A binder for this site on YwlE, a low molecular weight protein-tyrosine-phosphatase from Bacillota, faced a mixed chemical problem. Aromatic rings, which tend to seek shelter from water, lay among charged side chains and polar loops, which give up water readily only when offered another partner. A 72-residue minibinder had to accommodate both. All structures and binding effects described here were computed, and none was measured.

Target sequence: MNILFICTGNTCRSPMAEGILKTIAAQKGLDIRVKSAGIFADNGSGASINAISSMKDIGIDIKNHSSQAVTKEIIEESDLILTMTGSHKDILVSNYPDKIYKIFSLNEYAFGKEVDIKDPYGGDKHFYDMARDEIMHAIKKIYQHI

Starting binder: GPEALIERILADPDNARFFIDYLRKVAERVRDPEVAADIRRLRELFRRAAAGDRSVDRREQLGYFKRFLAGR

Co-folded model of the target and the binder:
Amino acid sequence: MNILFICTGNTCRSPMAEGILKTIAAQKGLDIRVKSAGIFADNGSGASINAISSMKDIGIDIKNHSSQAVTKEIIEESDLILTMTGSHKDILVSNYPDKIYKIFSLNEYAFGKEVDIKDPYGGDKHFYDMARDEIMHAIKKIYQHI
Amino acid sequence: GPEALIERILADPDNARFFIDYLRKVAERVRDPEVAADIRRLRELFRRAAAGDRSVDRREQLGYFKRFLAGR
Repeated sequence: MNILFICTGNTCRSPMAEGILKTIAAQKGLDIRVKSAGIFADNGSGASINAISSMKDIGIDIKNHSSQAVTKEIIEESDLILTMTGSHKDILVSNYPDKIYKIFSLNEYAFGKEVDIKDPYGGDKHFYDMARDEIMHAIKKIYQHI
Repeated sequence: GPEALIERILADPDNARFFIDYLRKVAERVRDPEVAADIRRLRELFRRAAAGDRSVDRREQLGYFKRFLAGR
């Protein structure tokens, strides 16, 4: 089962989501492969300092994250694609309309709600902690059904 | 790279509109007024380029874009 998390730059929200699900999969012995990408990522960037710090607070290490752009290849190899926002979903579906069946926003997939994971960029660490907690909440809802 | 990423964003009107709106939202959340001003300038350069303004200084656009990417 190949899971792909999507945000804009692949340096804040989607690396945190990737780290959370990878950790849960390891702890629960789930046969899940997890990646993340950005719609407008510059390849090879690290996760933001606040994302790294926020994840460290819950014992998850994402220091080695390297950003990557979404490509047709990573979309095709993924079984489920989870976006941080409805706008991310909409632009992916616009670019890959035949893949709509596997593209959902995270809170839509978890709770049936069109509620976005807010972008923490430009805020202090507290905003990253809030985004992390929202992402964790949604992933804990869904990981048994992936 | 950053140059290729600018071209990819501008090549598709839907991608350009999404990115321009994304920069607006980020500028509204940024606490540092100098960083917010840089992001607003970057947004204006992208908006003008997407509208077909050939007078946009691409070196200036790239400079602001690289700072934006580094600050994430």

In the starting model, binder residues Leu5, Ile9, Asn15, Phe18 and Phe19, from the first two helices, gathered around target Phe40. Binder Val26, Phe68 and Arg72 lay against target Tyr121. Each candidate was made from the best design so far, called the parent, and compared with it.

The first candidate modified the binder through Leu5Phe and Asn15Ile, and its predicted affinity fell sharply. In helix 1, Leu5 had rested against target Phe40 and Asp42, while Asn15 had met Phe40 from helix 2. The variant could not be placed reliably on the target. A bulkier ring may have crowded the site, or isoleucine may have been a poor substitute for a polar amide, but the effects could not be separated.

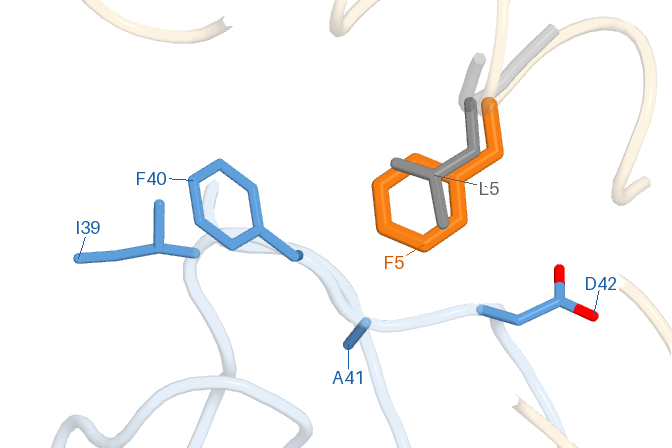
Leu5Phe beside target Ile39, Phe40, Ala41 and Asp42, with the old side chain in gray, the new one in orange and target residues in blue. Dashes in these pictures mark polar contacts in a single prediction; a bond that most other predictions lack is treated as absent in the text.

Leu5Val, on the next prediction, would make binding stronger. Valine kept leucine's contacts with target Phe40 and Asp42. Elsewhere, binder Val30 gained contact with target Tyr121, the backbone of binder Phe68 hydrogen-bonded to that tyrosine, and binder Arg72 bonded to target Thr11. The shorter side chain perhaps let the whole binder settle differently. This candidate became the parent.

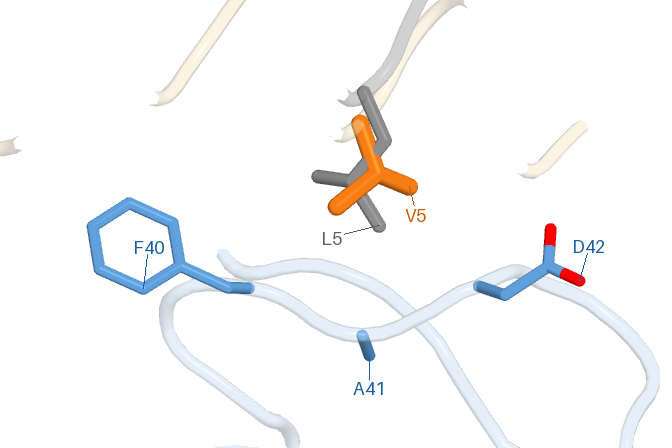
Leu5Val with target Phe40, Ala41 and Asp42.

For Ile9Tyr, the model estimated greatly diminished binding. Ile9, in helix 1, had supplied a compact hydrocarbon surface against target Phe40, and with tyrosine there no dependable complex emerged. Pairing aromatic rings can look attractive, but a long, rigid phenol probably did not fit the space that suited isoleucine.

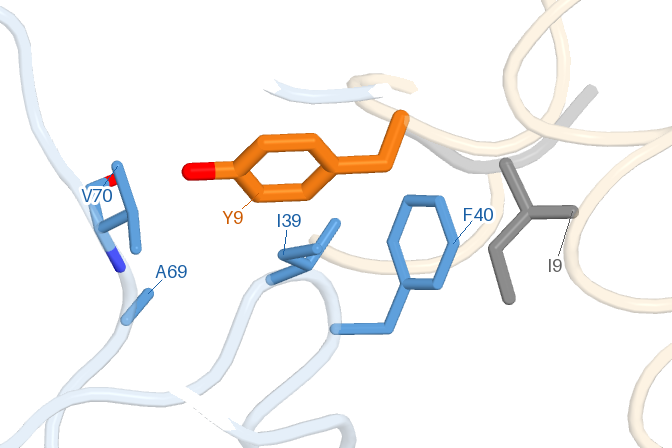
Ile9Tyr laid onto the parent's pose, near target Ile39, Phe40, Ala69 and Val70.

With Val5Glu and Ile9Tyr in place, the modelled binder appeared to underperform the parent badly. Both original residues had touched target Phe40, and the variant had no well-defined position. Glutamate would bring negative charge close to target Asp42, a plausible liability. However, Ile9Tyr had already caused a large loss alone, so this comparison said little about glutamate.

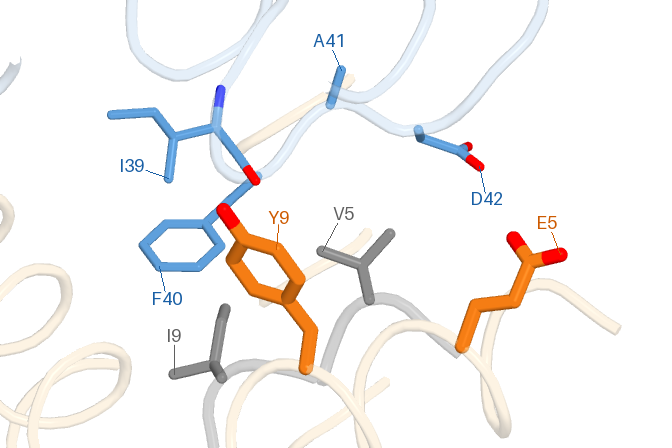
Val5Glu and Ile9Tyr laid onto the parent's pose, beside target Ile39, Phe40, Ala41 and Asp42.

The Asn15Ala and Tyr22Phe variant was predicted to bind much less avidly than the parent. Both mutations removed polar groups from helix 2. In the parent, Asn15 touched target Phe40 and hydrogen-bonded to target Asn95, while Tyr22 lay against target Thr8 and bonded to target Asp119. Neither replacement side chain could make such bonds, which may explain why the binding arrangement became uncertain.

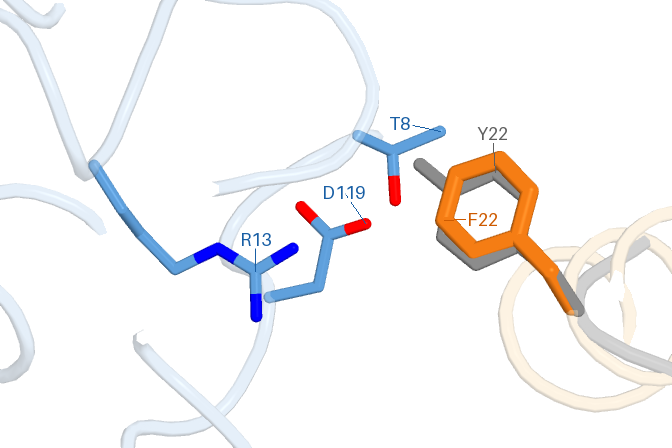
Tyr22Phe laid onto the parent's pose, with target Thr8, Arg13 and Asp119.

For Arg8Asp with Tyr22Phe, the computed verdict was strongly unfavorable, again without a trustworthy complex. Binder Arg8 had only grazed target Ala69, although reversing its charge could also have disturbed helix 1. Tyr22Phe was common to this loss and the previous one, which cast suspicion on a ring lacking its hydroxyl near target Asp119. It was never tested alone.

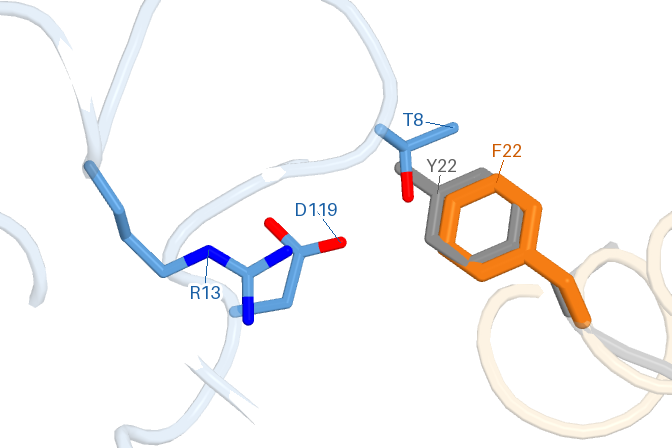
Tyr22Phe near target Thr8, Arg13 and Asp119.

Phe19Lys was the next modification, and predicted affinity dropped steeply. Binder Phe19 had pressed against target Phe40 from helix 2, whereas the lysine variant found no convincing placement. Lysine has a hydrocarbon stem, but it offers no flat face and its charged tip is costly to bury. Either difference could have spoiled this nonpolar cluster.

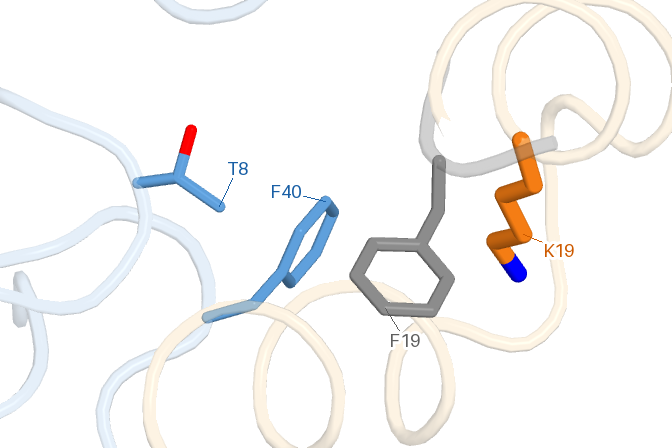
Phe19Lys laid onto the parent's pose, beside target Thr8 and Phe40.

Phe18Trp would strengthen binding, according to the prediction. From helix 2, phenylalanine had contacted target Phe40, Ser87, His88 and Ile91. Tryptophan kept these neighbors, reached target Thr8, and hydrogen-bonded to Ser87, including its backbone. An indole offers both a broad face and an NH donor, which probably suited this partly polar patch. The gain came even though binder Tyr22 lost its bond to target Asp119, Leu69 left target Asp42, and Arg72 lost its bond to target Thr11. Trp18 was carried forward.

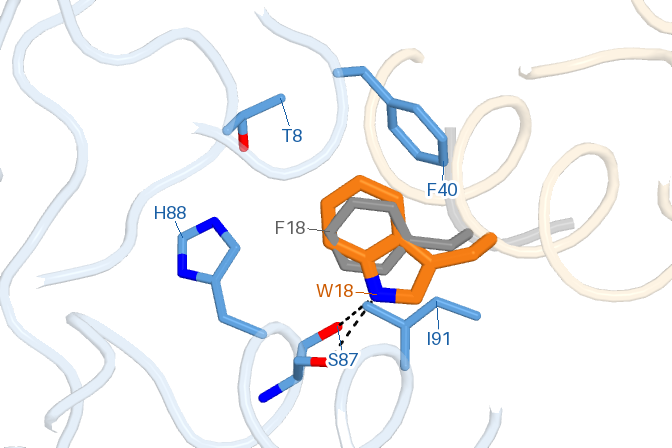
Phe18Trp among target Thr8, Phe40, Ser87, His88 and Ile91.

The model estimated that Trp18Arg diminished binding severely. Tryptophan's packing and its bonds to target Ser87 gave way to an unresolved interface. Arginine is also large and can donate hydrogen bonds, so those properties were evidently not enough. Since both phenylalanine and tryptophan had been accommodated, an uncharged aromatic surface seemed the more basic requirement.

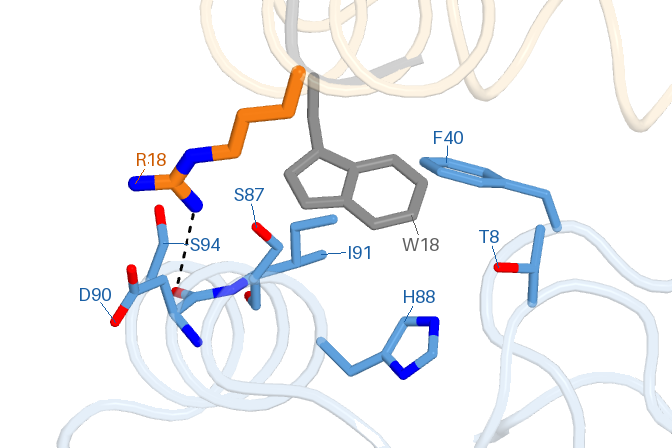
Trp18Arg with target Thr8, Phe40, Ser87, His88, Asp90, Ile91 and Ser94.

With Phe19Tyr and Arg29Glu, the binder appeared to match the parent in the calculation. Tyr19 preserved the aromatic contact with target Phe40. At the end of helix 2, Arg29 had formed a salt bridge with target Asp119, and Glu29 paired with neighboring target Lys118 instead. Backbone bonds from binder Phe68 to target Tyr121 and from binder Arg72 to target Ser48 disappeared. Exchanging charged partners may have helped keep the balance, but with no clear gain the parent was retained.

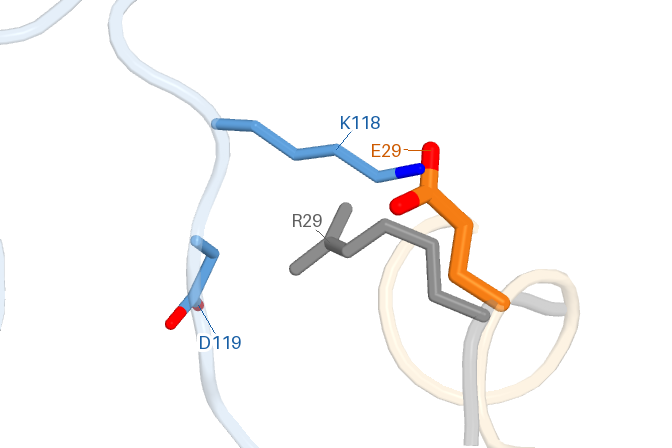
Arg29Glu beside target Lys118 and Asp119.

The Gly1Pro and Val26Ala variant was expected to bind far less avidly than the parent. At the binder's amino terminus, glycine and proline alike only brushed target Asp42. The clearer change lay in helix 2, where Val26 had leaned on target Tyr121 and alanine made no consistent contact. Lost hydrophobic cover was a likely cause, although a contribution from proline could not be excluded.

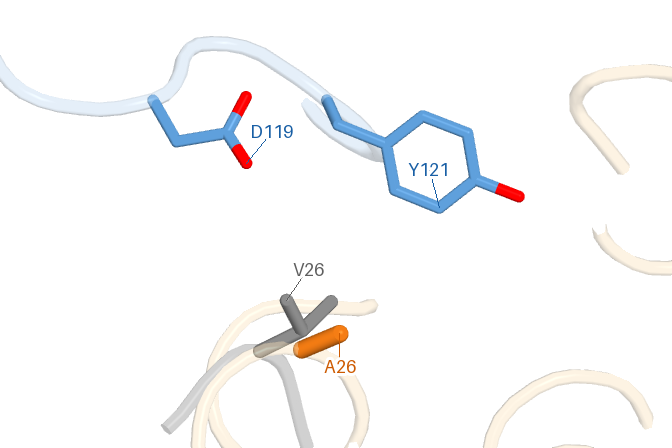
Val26Ala near target Asp119 and Tyr121.

Val5Met with Arg72Thr received a strongly unfavorable computed verdict. Methionine kept valine's contacts with target Phe40 and Asp42 and added Ala41. At the carboxyl terminus, Thr72 still touched target Tyr121, but its backbone bonded to target Thr11, where arginine's had bonded to Ser48 and Tyr128. These contacts did not explain so large a loss, a reminder that touching more residues need not mean fitting better.

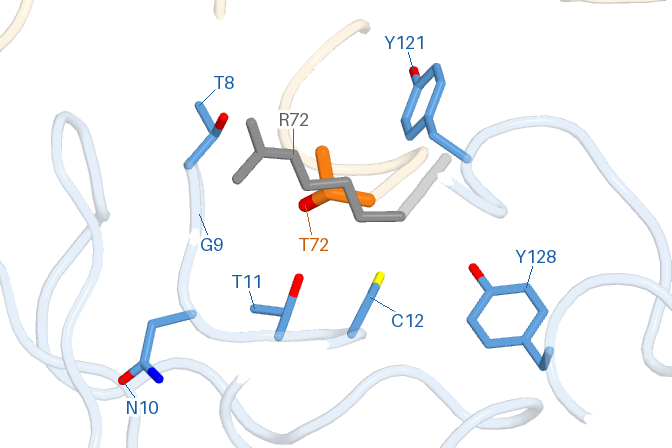
Arg72Thr with target Thr8, Gly9, Asn10, Thr11, Cys12, Tyr121 and Tyr128.

Through Tyr22Met and Arg72Gln the binder was modified again, and its predicted affinity rose. Met22 had only a glancing contact with target Thr8, where tyrosine had packed. Gln72 gave up arginine's partners, settled against Thr8, and hydrogen-bonded through its backbone to target Gly9, Asn10 and Thr11. The backbones of binder Leu69 and Ala70 also bonded to Thr11, and binder Val35 reached target Tyr121. Meanwhile Val5 left target Asp42, Trp18 left Thr8, and Phe68 lost its backbone bond to Tyr121.

Flexible methionine may have made room for the binder's tail to engage this loop, though neither mutation was isolated. Tyrosine was clearly dispensable at position 22 in this setting. Both mutations entered the parent.

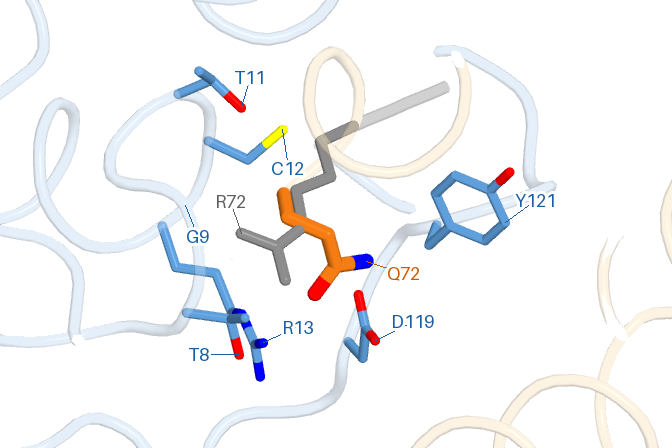
Arg72Gln with the old binder laid onto the new pose, among target Thr8, Gly9, Thr11, Cys12, Arg13, Asp119 and Tyr121.

Pro2Tyr with Phe65Leu would, on this prediction, make binding stronger. At the start of helix 1, Tyr2 kept proline's contact with target Asp42 and added a hydrogen bond to target Ser45. The backbone of binder Gly1 also bonded to Asp42, while Gln72 lost its bond to target Asn10. In helix 4, Phe65 had scarcely reached target Phe40, and leucine had no lasting contact. The new polar contacts offered the most visible explanation, but the gain belonged to the pair, and both were kept.

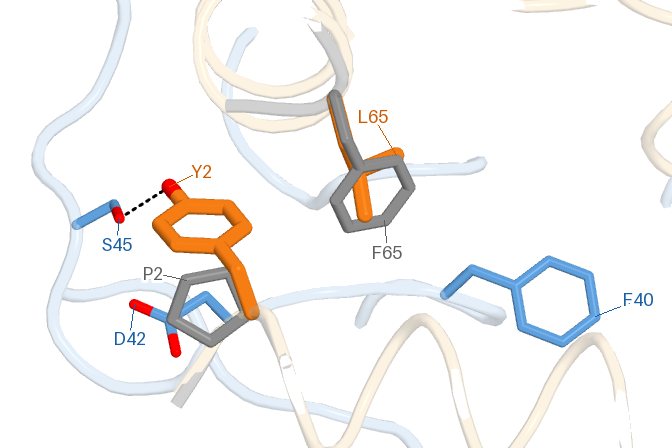
Pro2Tyr and Phe65Leu with target Phe40, Asp42 and Ser45.

For Arg67Lys with Phe68Tyr, the model estimated heavily diminished binding. In helix 4, Arg67 had been at the fringe of target Tyr121, while Phe68 lay directly against it. Conservative as both mutations looked, the variant could not be positioned with confidence. The added hydroxyl may have lacked room or a partner, although the lysine could also have contributed.

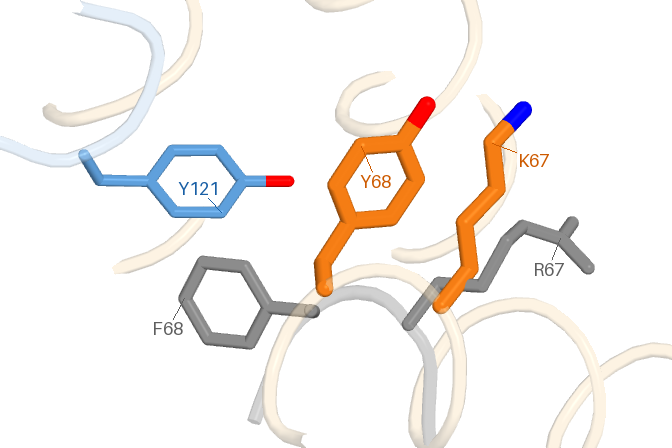
Arg67Lys and Phe68Tyr laid onto the parent's pose, beside target Tyr121.

With Ile39Lys and Phe68Val, the binder appeared in the model to fall far short of the parent. Binder Ile39, in helix 3, and Phe68 had both nestled against target Tyr121, and no reliable complex remained after their replacement. Adding charge while removing a ring probably undermined the nonpolar surface around that tyrosine, and perhaps the packing between the binder's own helices.

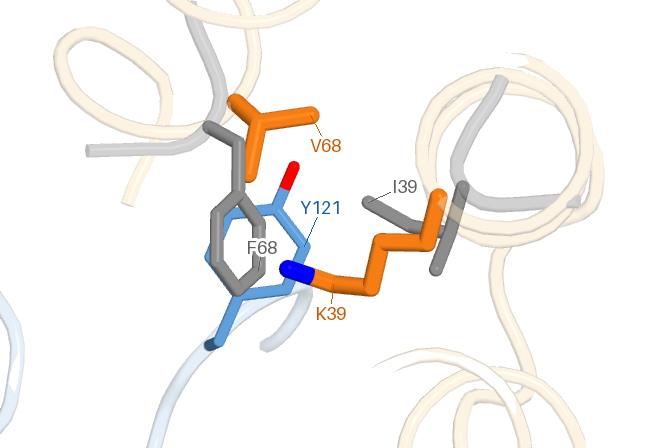
Binder mutations Ile39Lys and Phe68Val laid onto the parent's pose, around target Tyr121.

The variant with Arg29Glu alone was predicted to bind about as well as the parent. Arginine's packing and salt bridge with target Asp119 vanished, and this time glutamate found no stable partner. The bridge therefore seemed to contribute little overall, as often happens when water competes for both charges. The parent kept Arg29.

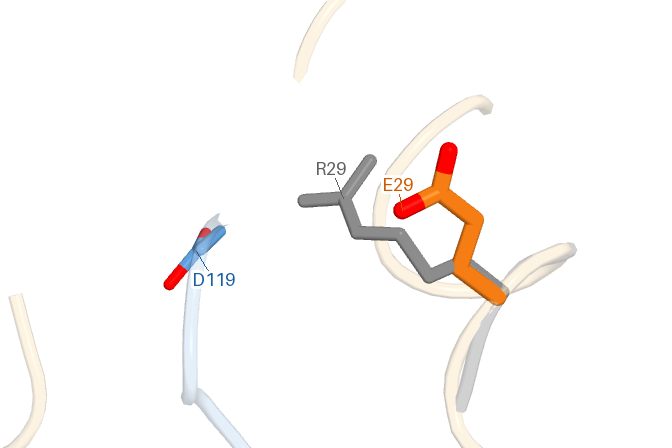
Arg29Glu near target Asp119.

The best design overall carried Pro2Tyr, Leu5Val, Phe18Trp, Tyr22Met, Phe65Leu and Arg72Gln. It was predicted to bind far better than the starting design, with a confidently modelled interface.

Final binder: GYEAVIERILADPDNARWFIDMLRKVAERVRDPEVAADIRRLRELFRRAAAGDRSVDRREQLGYLKRFLAGQ

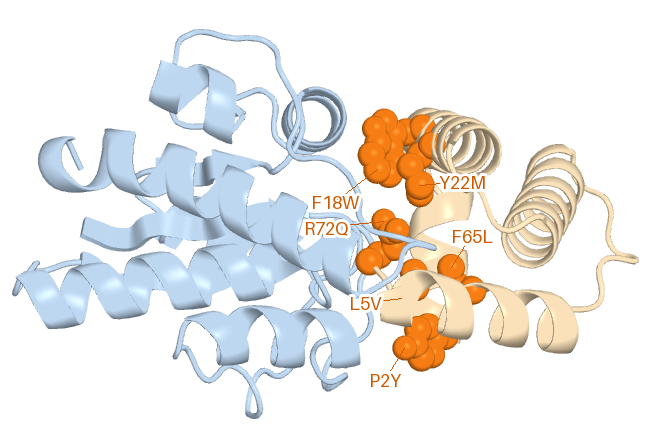
The whole final complex, with the target in pale blue, the binder in pale orange and side chains that differ from the start as orange spheres.

Taken together, the predictions favored close, mostly nonpolar packing around target Phe40 and Tyr121. At Phe40, they favored compact aliphatic residues at binder positions 5 and 9, with valine preferred to leucine at 5, and an aromatic ring at 19. Tryptophan suited position 18, where it could also bond to target Ser87. Around Tyr121, the favored surface comprised binder Val26, Val30, Val35, Ile39 and Phe68, although none was tested singly.

Polar contacts completed the favored arrangement: binder Tyr2 with target Ser45, binder Asn15 with target Asn95, and a tail ending in Gln72, accompanied by Met22, whose backbone engaged target Gly9 and Thr11. Position 29 tolerated either charge. The clearest things to avoid were tyrosine at 9 and positively charged replacements at 18 or 19. On the weaker evidence of paired mutations, the predictions also discouraged bulk at 5, removing the amide at 15, phenylalanine at 22, and shrinking, charging or hydroxylating the side chains that cradled target Tyr121.